Substitutions in an antibody Fv modelled against a Prevotellaceae amidase

The target was an N-acetylmuramoyl-L-alanine amidase from Prevotellaceae, or possibly one domain of it. Its site combined short helical stretches with several loops and was rich in histidine and basic residues.

Target sequence: MRQSQYMSANDIKYLVLHCSASRCNEDYSVEQLRRDHKARGFYDIGYHFYIRKDGTMTQHRMLLEVGAHARPYNRCSIGICYEGGLDEQGKPCNTMTTEQETRLIDLFRNLKILFPKAKIVGHRDLPGTTPKECPCLDTGSWAAHHHLD

Starting Fv: VH: QVQLVESGGGVVRPGRSLRLSCAASGFTLRYFSMNWVRQAPGKGLEWVAYINKDGNEKYYRDSVKGRFTISRDDSKNTLYLQMNSLRTEDTAVYYCARAAQDDPGDDGETRNLDVWGLGTTVTVSS VL: DIVMTQSPLSLSVTPGEPASISCRSSQSLYNEKRGNQLDWYLQKPGHSPQLLIYLASYRESGVPDRFSGSGSGTEYTLKISRVEAEDVGVYYCMQALEVRVTFGQGTKLEIK

The two are predicted to dock like this:
């Protein structure tokens, strides 16, 4: 049986934006996300939050529970994933819907209140991680545009 | 729960062949690049071979190139090492080892060997 | 291939005392995006190797915080702040920069 690990609020240095790397014209349900994470050897969904294309948000880890979304940063971060990140041909692009954006703005504002020192970054922006496109947008510019930084 | 178990080792004479298997459980092999690492009696660790997750890139240490073939059957969740023309210097415990990933759904690969098998012993002697 | 050189090759430590193992690479292991690609492994007697430290300084899940790694470029250090009986075994550094990964010779740690 897997034992959950927990952080203190002072440990949290990053709020990390992810995409599910799924095509914008396809559904990537919570159940499929769970299946795929389990197939990689994780006990359950590794993100704290998942935001569907219609803006529906689900939470899968307690805020201070260590996630499984950005090694080596899992013990100092919260993972937030939006459904999408690929166009209809599977090419990386910003597929964030208006409903997703509204939800994410509200979520990040609340998280910044709880963790005011935490920096909003994209998965691809984290040093020491492998090269990647996730979250398929410029997170820093997006956060600045919405006054989240 | 995440585990790698090697099999297929044994005692053989020089020039013979052996096929090693590495059965994965608790995770789906197709998402991971894999390695074979060996350790001669009383010696250190020595990398042998690598295969990427797609199975289309393979690398070998020079001393085994042309004699050993790494392969994978993702439908059986199993990694293989075909060892031909075995030599006494190939005598070792052979480990399979998984390369870690950064997160679920990430197509990038690390080279950090985060899961190792139990090992299987190959003895090549006349 | 990148050559990894460890020192000392053998180390005998009184329980509760610190230990330090050095690793030098024949070329820099630094990658601008991926950081310092240096791993540390422990092989306990009769067991398979296990990952301790990656990216020079990050502990693998389940590794006690008495283990720490440091260094950059071509020089790296593994430290154990207080050695325990369970820490006995052979420690290997490994470069993770290239697909053709290479190990140091190993450092055998024993209890006095």
């Amino acid at each position: 049986m897997r034992q959950s690990q927990y952080m203190s609020a002072n440990d949290i240095k990053y709020l990390v934006l992810h995409c599910s790397a799924s095509r914008c014209n396809e559904d990537y349900s919570v159940e499929q996300l769970r299946r795929d994470h389990k197939a990689r050897g994780f006990y359950d969904i590794g993100y704290h939050f998942y935001i569907r294309k219609d803006g529906t948000m689900t939470q899968h880890r307690m805020l201070l529970e260590v996630g499984a979304h950005a090694r080596p940063y899992n013990r100092c971060s919260i993972g937030i994933c939006y459904e999408g990140g690929l166009d209809e041909q599977g090419k990386p692009c910003n597929t964030m819907t208006t409903e997703q954006e509204t939800r994410l703005i509200d979520l990040f504002r609340n998280l910044k209140i709880l963790f005011p020192k935490a920096k909003i970054v994209g998965h691809r922006d984290l040093p020491g991680t492998t090269p990647k496109e996730c979250p398929c947008l410029d997170t820093g510019s997006w956060a600045a545009h919405h006054h989240l930084d | 729960q995440v585990q790698l178990v090697e099999s297929g080792g044994g005692v053989v004479r020089p020039g013979r062949s052996l096929r090693l298997s590495c059965a994965a459980s608790g995770f789906t092999l197709r998402y991971f690049s894999m390695n074979w690492v060996r350790q001669a009696p009383g010696k250190g660790l020595e990398w042998v071979a690598y295969i990427n997750k797609d199975g289309n890139e393979k690398y070998y240490r020079d001393s085994v190139k042309g004699r050993f073939t790494i392969s994978r059957d993702d439908s059986k969740n199993t990694l293989y090492l075909q060892m031909n023309s075995l030599r006494t210097e190939d005598t070792a415990v052979y480990y399979c080892a998984r390369a870690a990933q950064d997160d679920p759904g990430d197509d990038g690969e690390t080279r950090n060997l985060d899961v190792w098998g139990l090992g299987t012993t190959v003895t090549v002697s006349s | 291939d990148i050559v990894m050189t460890q020192s000392p090759l053998s180390l005998s430590v009184t329980p509760g005392e610190p230990a330090s193992i050095s690793c030098r690479s024949s070329q820099s292991l630094y990658n601008e995006k991926r950081g310092n690609q240096l791993d540390w492994y422990l092989q306990k007697p009769g067991h398979s190797p296990q990952l301790l430290i990656y990216l020079a300084s990050y502990r693998e899940s389940g590794v006690p915080d008495r283990f720490s790694g440091s260094g950059s470029g071509t020089e790296y250090t593994l430290k154990i702040s207080r050695v325990e009986a369970e820490d006995v075994g052979v420690y290997y550094c490994m470069q993770a920069l290239e697909v053709r990964v290479t190990f140091g010779q190993g450092t055998k740690l024993e209890i006095k």

Every structure and binding effect described here was predicted by computation, not measured. Numbering is sequential along each chain. Binder residues are marked VH or VL, and unmarked residues belong to the target. Each mutant was compared with the parent sequence, the best design up to that point.

Bearing VH G105N and VL Y58F, the binder was predicted to bind more strongly. In CDR-H3, the glycine had only grazed R40, whereas asparagine packed against S20 and hydrogen-bonded to H37 and Y47, suggesting that its amide suited this polar pocket. In CDR-L2, VL F58 kept the P72 contact and added Y73. Either substitution could have helped, and both were carried forward.

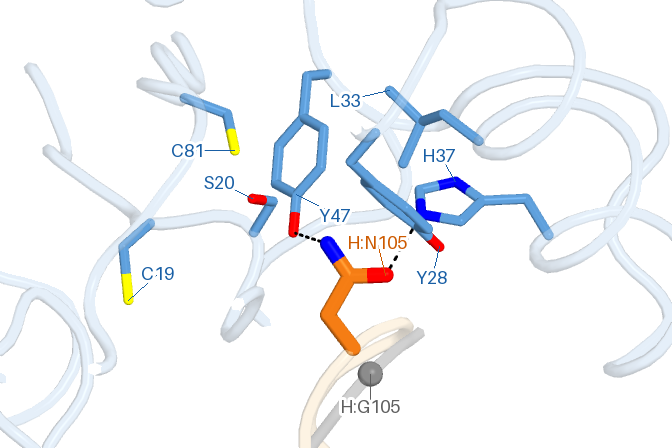
VH G105N near target S20, H37 and Y47, with the old side chain in gray, the new one in orange and target residues in blue. Dashes in these pictures mark polar contacts in a single prediction; some don't hold up in repeat predictions, and the text doesn't count them.

Given VH Q101Y, N105I and E109R, all in CDR-H3, expected binding was greatly diminished. The substitutions removed the amides that had bonded to R40, H37 and Y47 and reversed a charge near T130. Lost hydrogen bonds were a plausible cause, but the mutant could not be placed reliably on the target.

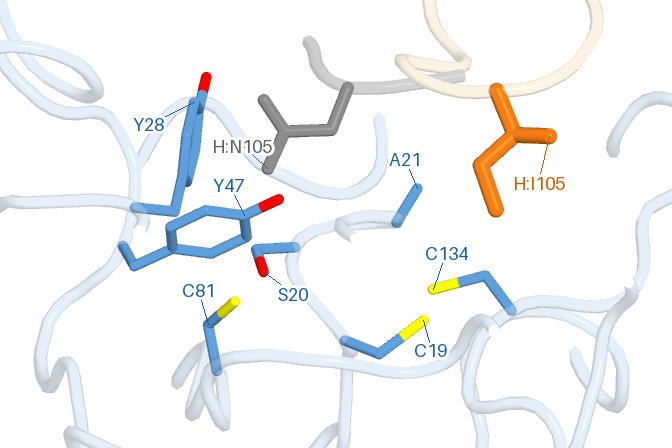
VH N105I, laid onto the parent's pose, near target S20, Y28 and Y47.

With VH T28I and D106G applied, predicted binding went up. In CDR-H1, isoleucine kept the packing and backbone-to-backbone bond with A39, though it lacked threonine's side-chain bond. VH G106 gave up the aspartate's contact with K132, which VH D103 took over. Glycine may have let CDR-H3 settle differently, although its effect was not isolated. Both substitutions entered the parent sequence.

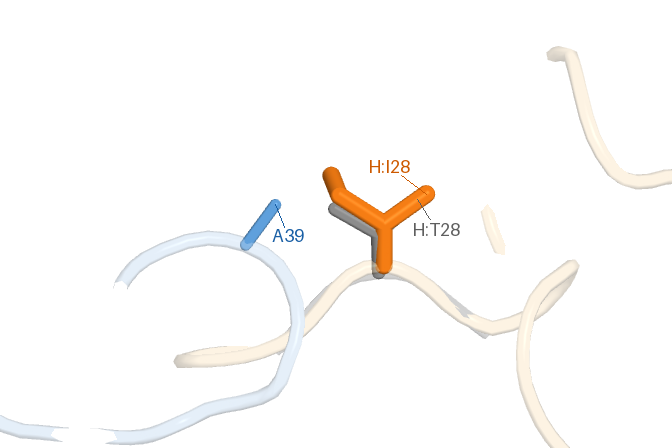
VH T28I beside target A39.

Bearing VH D107T with VL R34L and S61T, the binder was predicted to bind much less strongly. The residues at VH 107 and VL 61 made only glancing contacts before and after, and VL L34 lay against T130 as the arginine had. These contacts did not explain so large a loss.

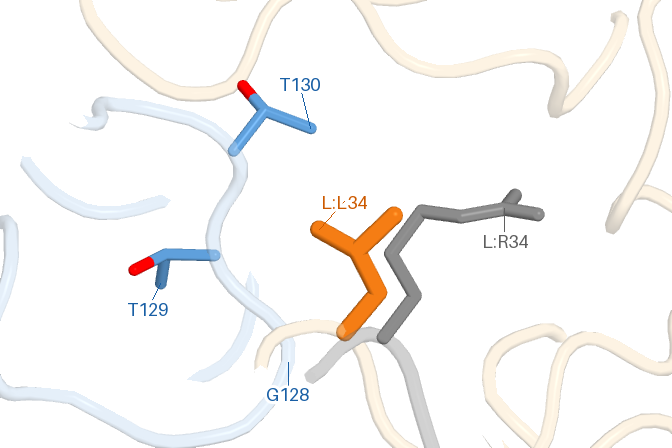
VL R34L beside target G128, T129 and T130.

Given VH D102F and N112E, expected binding was sharply diminished. VH D102 had hydrogen-bonded to H123 and T130 and formed a salt bridge with K132, while phenylalanine merely brushed the site. VH E112 gained a salt bridge with R71, so the loss of the aspartate's polar network seemed the likelier cause.

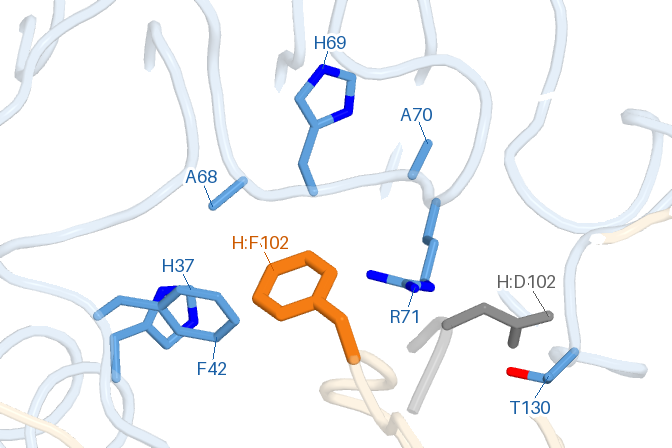
VH D102F among target F42, H69, A70 and T130.

When VH E109R and T110I were applied, predicted binding went down. VH I110 turned a marginal contact with T130 into packing, but VH R109 found no stable partner, and backbone bonds from VH I28 to A39 and VH D102 to H123 disappeared. Added positive charge may have been unfavorable near this basic site.

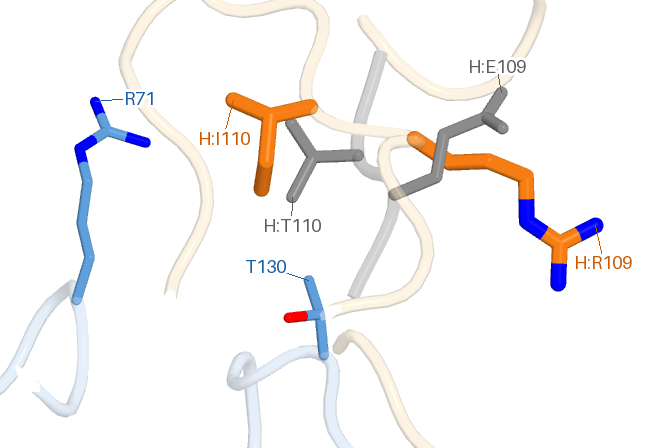
VH T110I and E109R with target R71 and T130.

Bearing VH N112R with VL N31K and G35M, the binder bound far less strongly in the prediction. VH N112 had hydrogen-bonded to R71, and arginine put a like charge there instead. In CDR-L1, VL M35 reached P127 and G128, while VL 31 remained without a lasting contact. Repulsion from R71 probably contributed, as may two hydrogen bonds lost by VH D102.

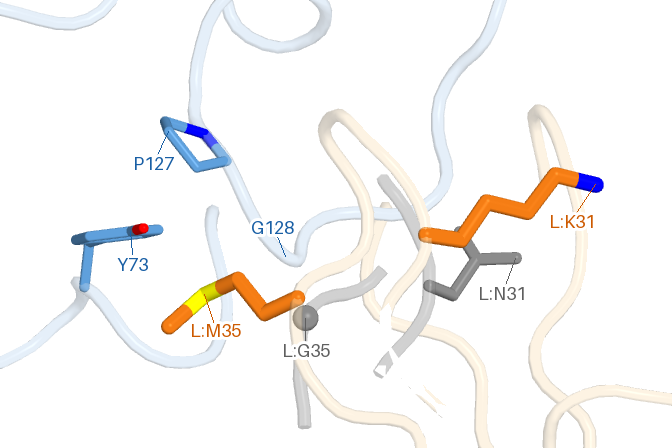
VL G35M and N31K with target Y73, P127 and G128.

Given VH I28A and P104G with VL F58Y, expected binding was improved. Alanine preserved both A39 contacts, suggesting that bulk was unnecessary there. VH G104 lost proline's packing against H37, F42, Y47 and H69 but gained a backbone bond to H69, possibly through the amide hydrogen that proline lacks. VL Y58 kept P72 and lost Y73. All three were carried forward, with their separate effects unresolved.

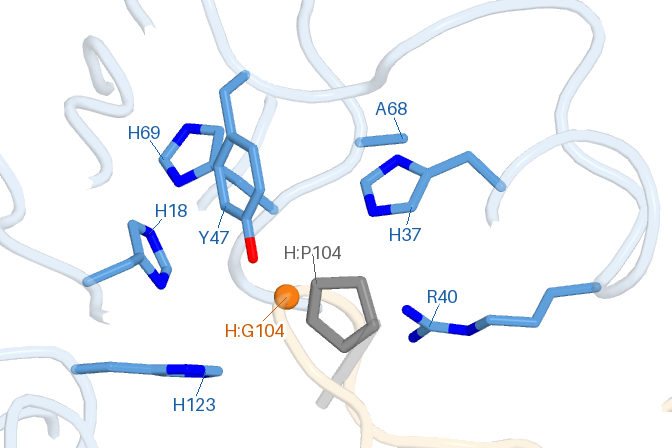
VH P104G among target H37, R40, Y47 and H69.

With VH M34F, K53R and N105G applied, predicted binding fell. Neither VH 34 nor VH 53 held a steady target contact before or after. VH G105 kept a backbone bond to Y47 but lost the asparagine's bond to C19 and its packing against S20 and A21. This again pointed to the asparagine's value, although effects within the antibody could not be excluded.

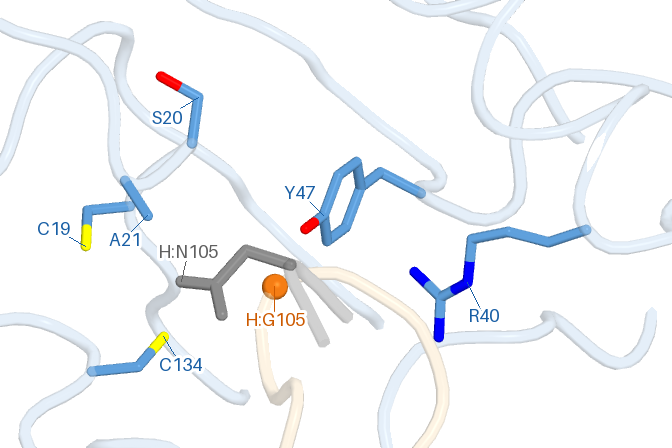
VH N105G near target C19, S20, A21 and Y47.

Bearing VH Y31H and G106Q, the binder was predicted to bind with about the same strength. Histidine rested against A39 and R40 as tyrosine had. Where glycine had skimmed R40, glutamine bonded to the backbone of E133 and C134, while neighboring VH N105 exchanged some partners. The new contacts brought no evident net gain, and the parent sequence was kept.

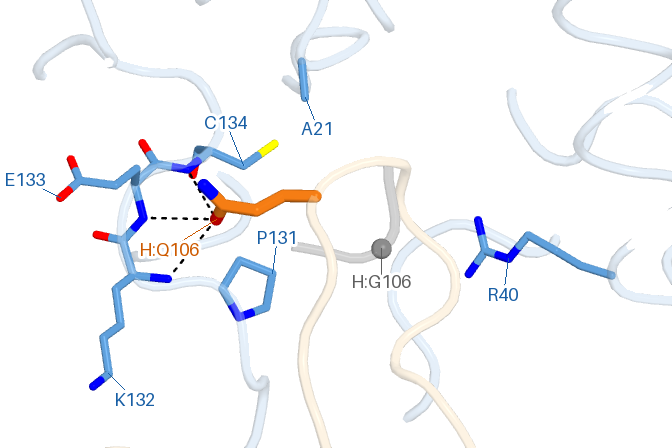
VH G106Q near target R40, E133 and C134.

Given VH G104Q and E109D, expected binding was diminished. Glutamine packed against F42, Y47 and H69, but VH D103 lost its contacts with F42 and A68, and VH D109 lacked the glutamate's backbone bond to T130. A long polar side chain may have fitted the aromatic pocket poorly, though either substitution could have been responsible.

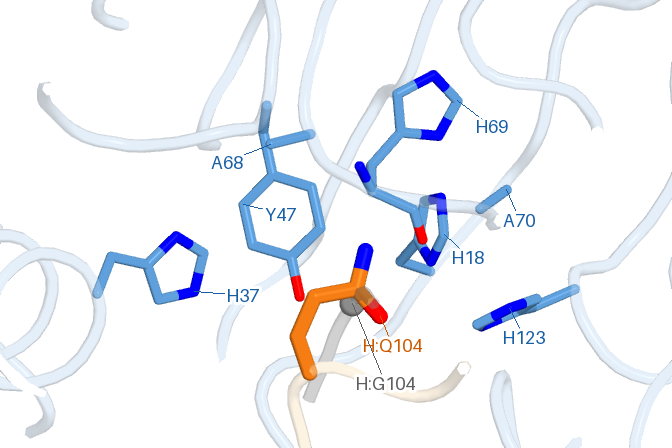
VH G104Q among target H37, Y47, A68 and H69.

When VL K33E and Y54W were applied, predicted binding went down. The CDR-L1 lysine had hydrogen-bonded to the backbone of R124, L126 and T129. Glutamate, which cannot donate such bonds, retained only the backbone-to-backbone bond with G128. The framework tryptophan lay against R71 and P72 as tyrosine had, making loss of the lysine the more probable cause.

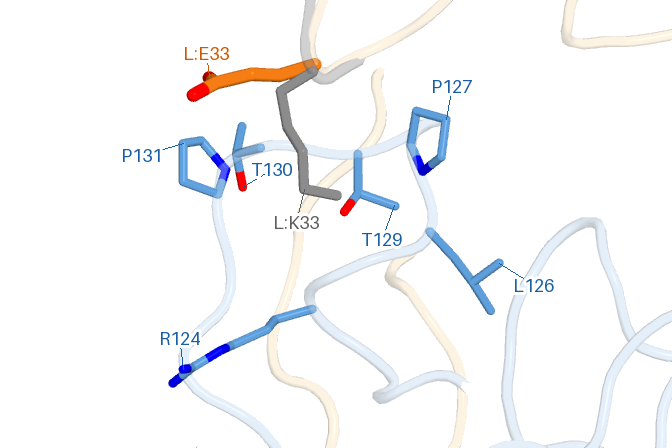
VL K33E beside target R124, L126 and T129.

Bearing VH Y31L, F32N and D103T, the binder had roughly unchanged predicted affinity. Leucine maintained the contacts with A39 and R40, while asparagine lost phenylalanine's contact with R40. Threonine made only light contacts where aspartate had packed against F42, A68 and H69 and bonded to N74. These positions appeared tolerant, at least in combination, and the substitutions were not retained.

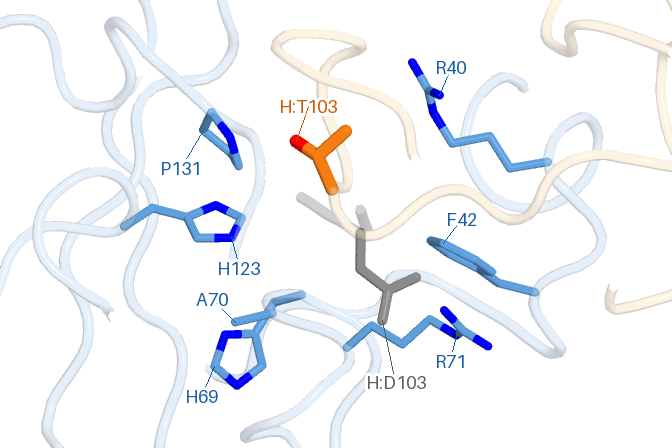
VH D103T among target R40, F42, H69 and H123.

Given VH F27S and VL R34H, expected binding was reduced. Serine packed against R40, which phenylalanine had scarcely reached, and histidine extended the arginine's T130 contact to T129 and P131. However, adjacent VL K33 lost hydrogen bonds to L126 and T129, which may have outweighed those gains.

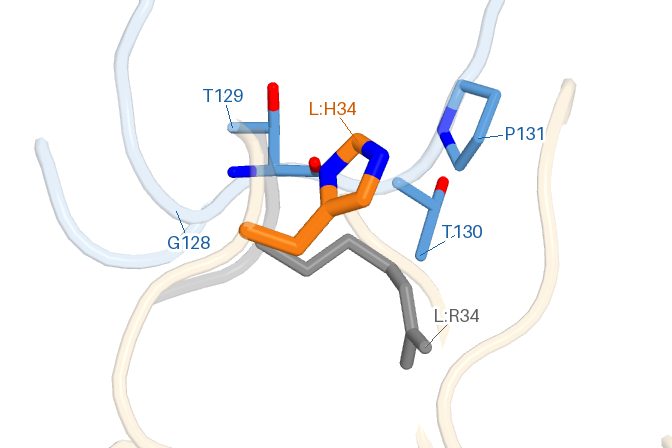
VL R34H beside target T129, T130 and P131.

With VH G104P and N112D applied, predicted binding went up. Proline gave up glycine's backbone bond to H69 and regained its packing against H37, F42, Y47 and H69. VH D112 replaced a hydrogen bond to R71 with a salt bridge. Because improved mutants had swapped proline and glycine in both directions, the charge pairing was the likelier contributor, though it was not tested alone. Both substitutions were kept.

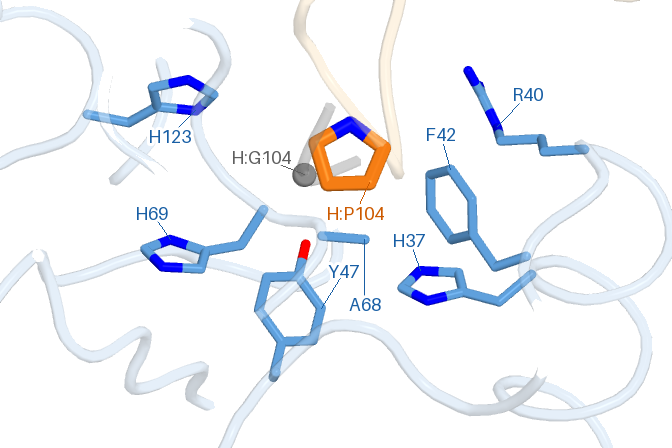
VH G104P among target H37, F42, Y47 and H69.

This mutant was the best design overall, with a confidently modelled interface and far stronger predicted binding than the start. Its net substitutions were VH T28A, G105N, D106G and N112D.

Final Fv: VH: QVQLVESGGGVVRPGRSLRLSCAASGFALRYFSMNWVRQAPGKGLEWVAYINKDGNEKYYRDSVKGRFTISRDDSKNTLYLQMNSLRTEDTAVYYCARAAQDDPNGDGETRDLDVWGLGTTVTVSS VL: DIVMTQSPLSLSVTPGEPASISCRSSQSLYNEKRGNQLDWYLQKPGHSPQLLIYLASYRESGVPDRFSGSGSGTEYTLKISRVEAEDVGVYYCMQALEVRVTFGQGTKLEIK

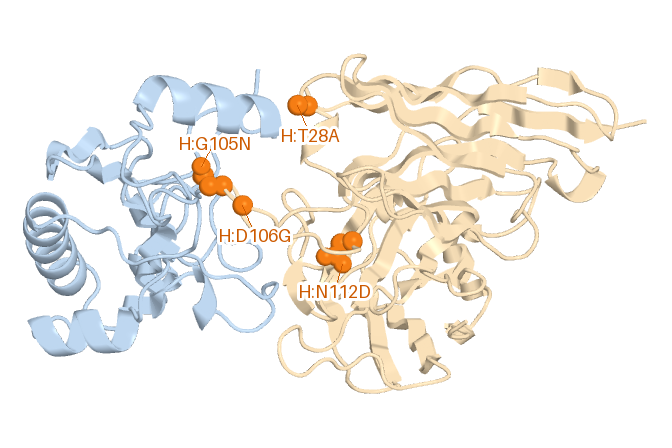
The final complex, with the target in pale blue, the binder in pale orange and side chains differing from the start as orange spheres.

Overall, the predictions favored a CDR-H3 that met the basic site with short acidic side chains, VH D102 at T130 and K132 and VH D112 at R71. They also favored asparagine at VH 105 for the polar pocket around S20 and Y47, and a compact proline or glycine at VH 104. Small residues sufficed at VH 28 and VH 106. On the light chain, the preferred designs kept VL K33 as a donor to the target backbone, VL R34 beside T130, and aromatic rings at VL 54 and VL 58 against P72. Since substitutions were always made in groups, each preference remained an inference. On that basis, the features to avoid were arginine at VH 109 or VH 112, bulky hydrophobic residues at VH 102 or VH 105, glutamine at VH 104, and replacement of the basic pair at VL 33 and VL 34.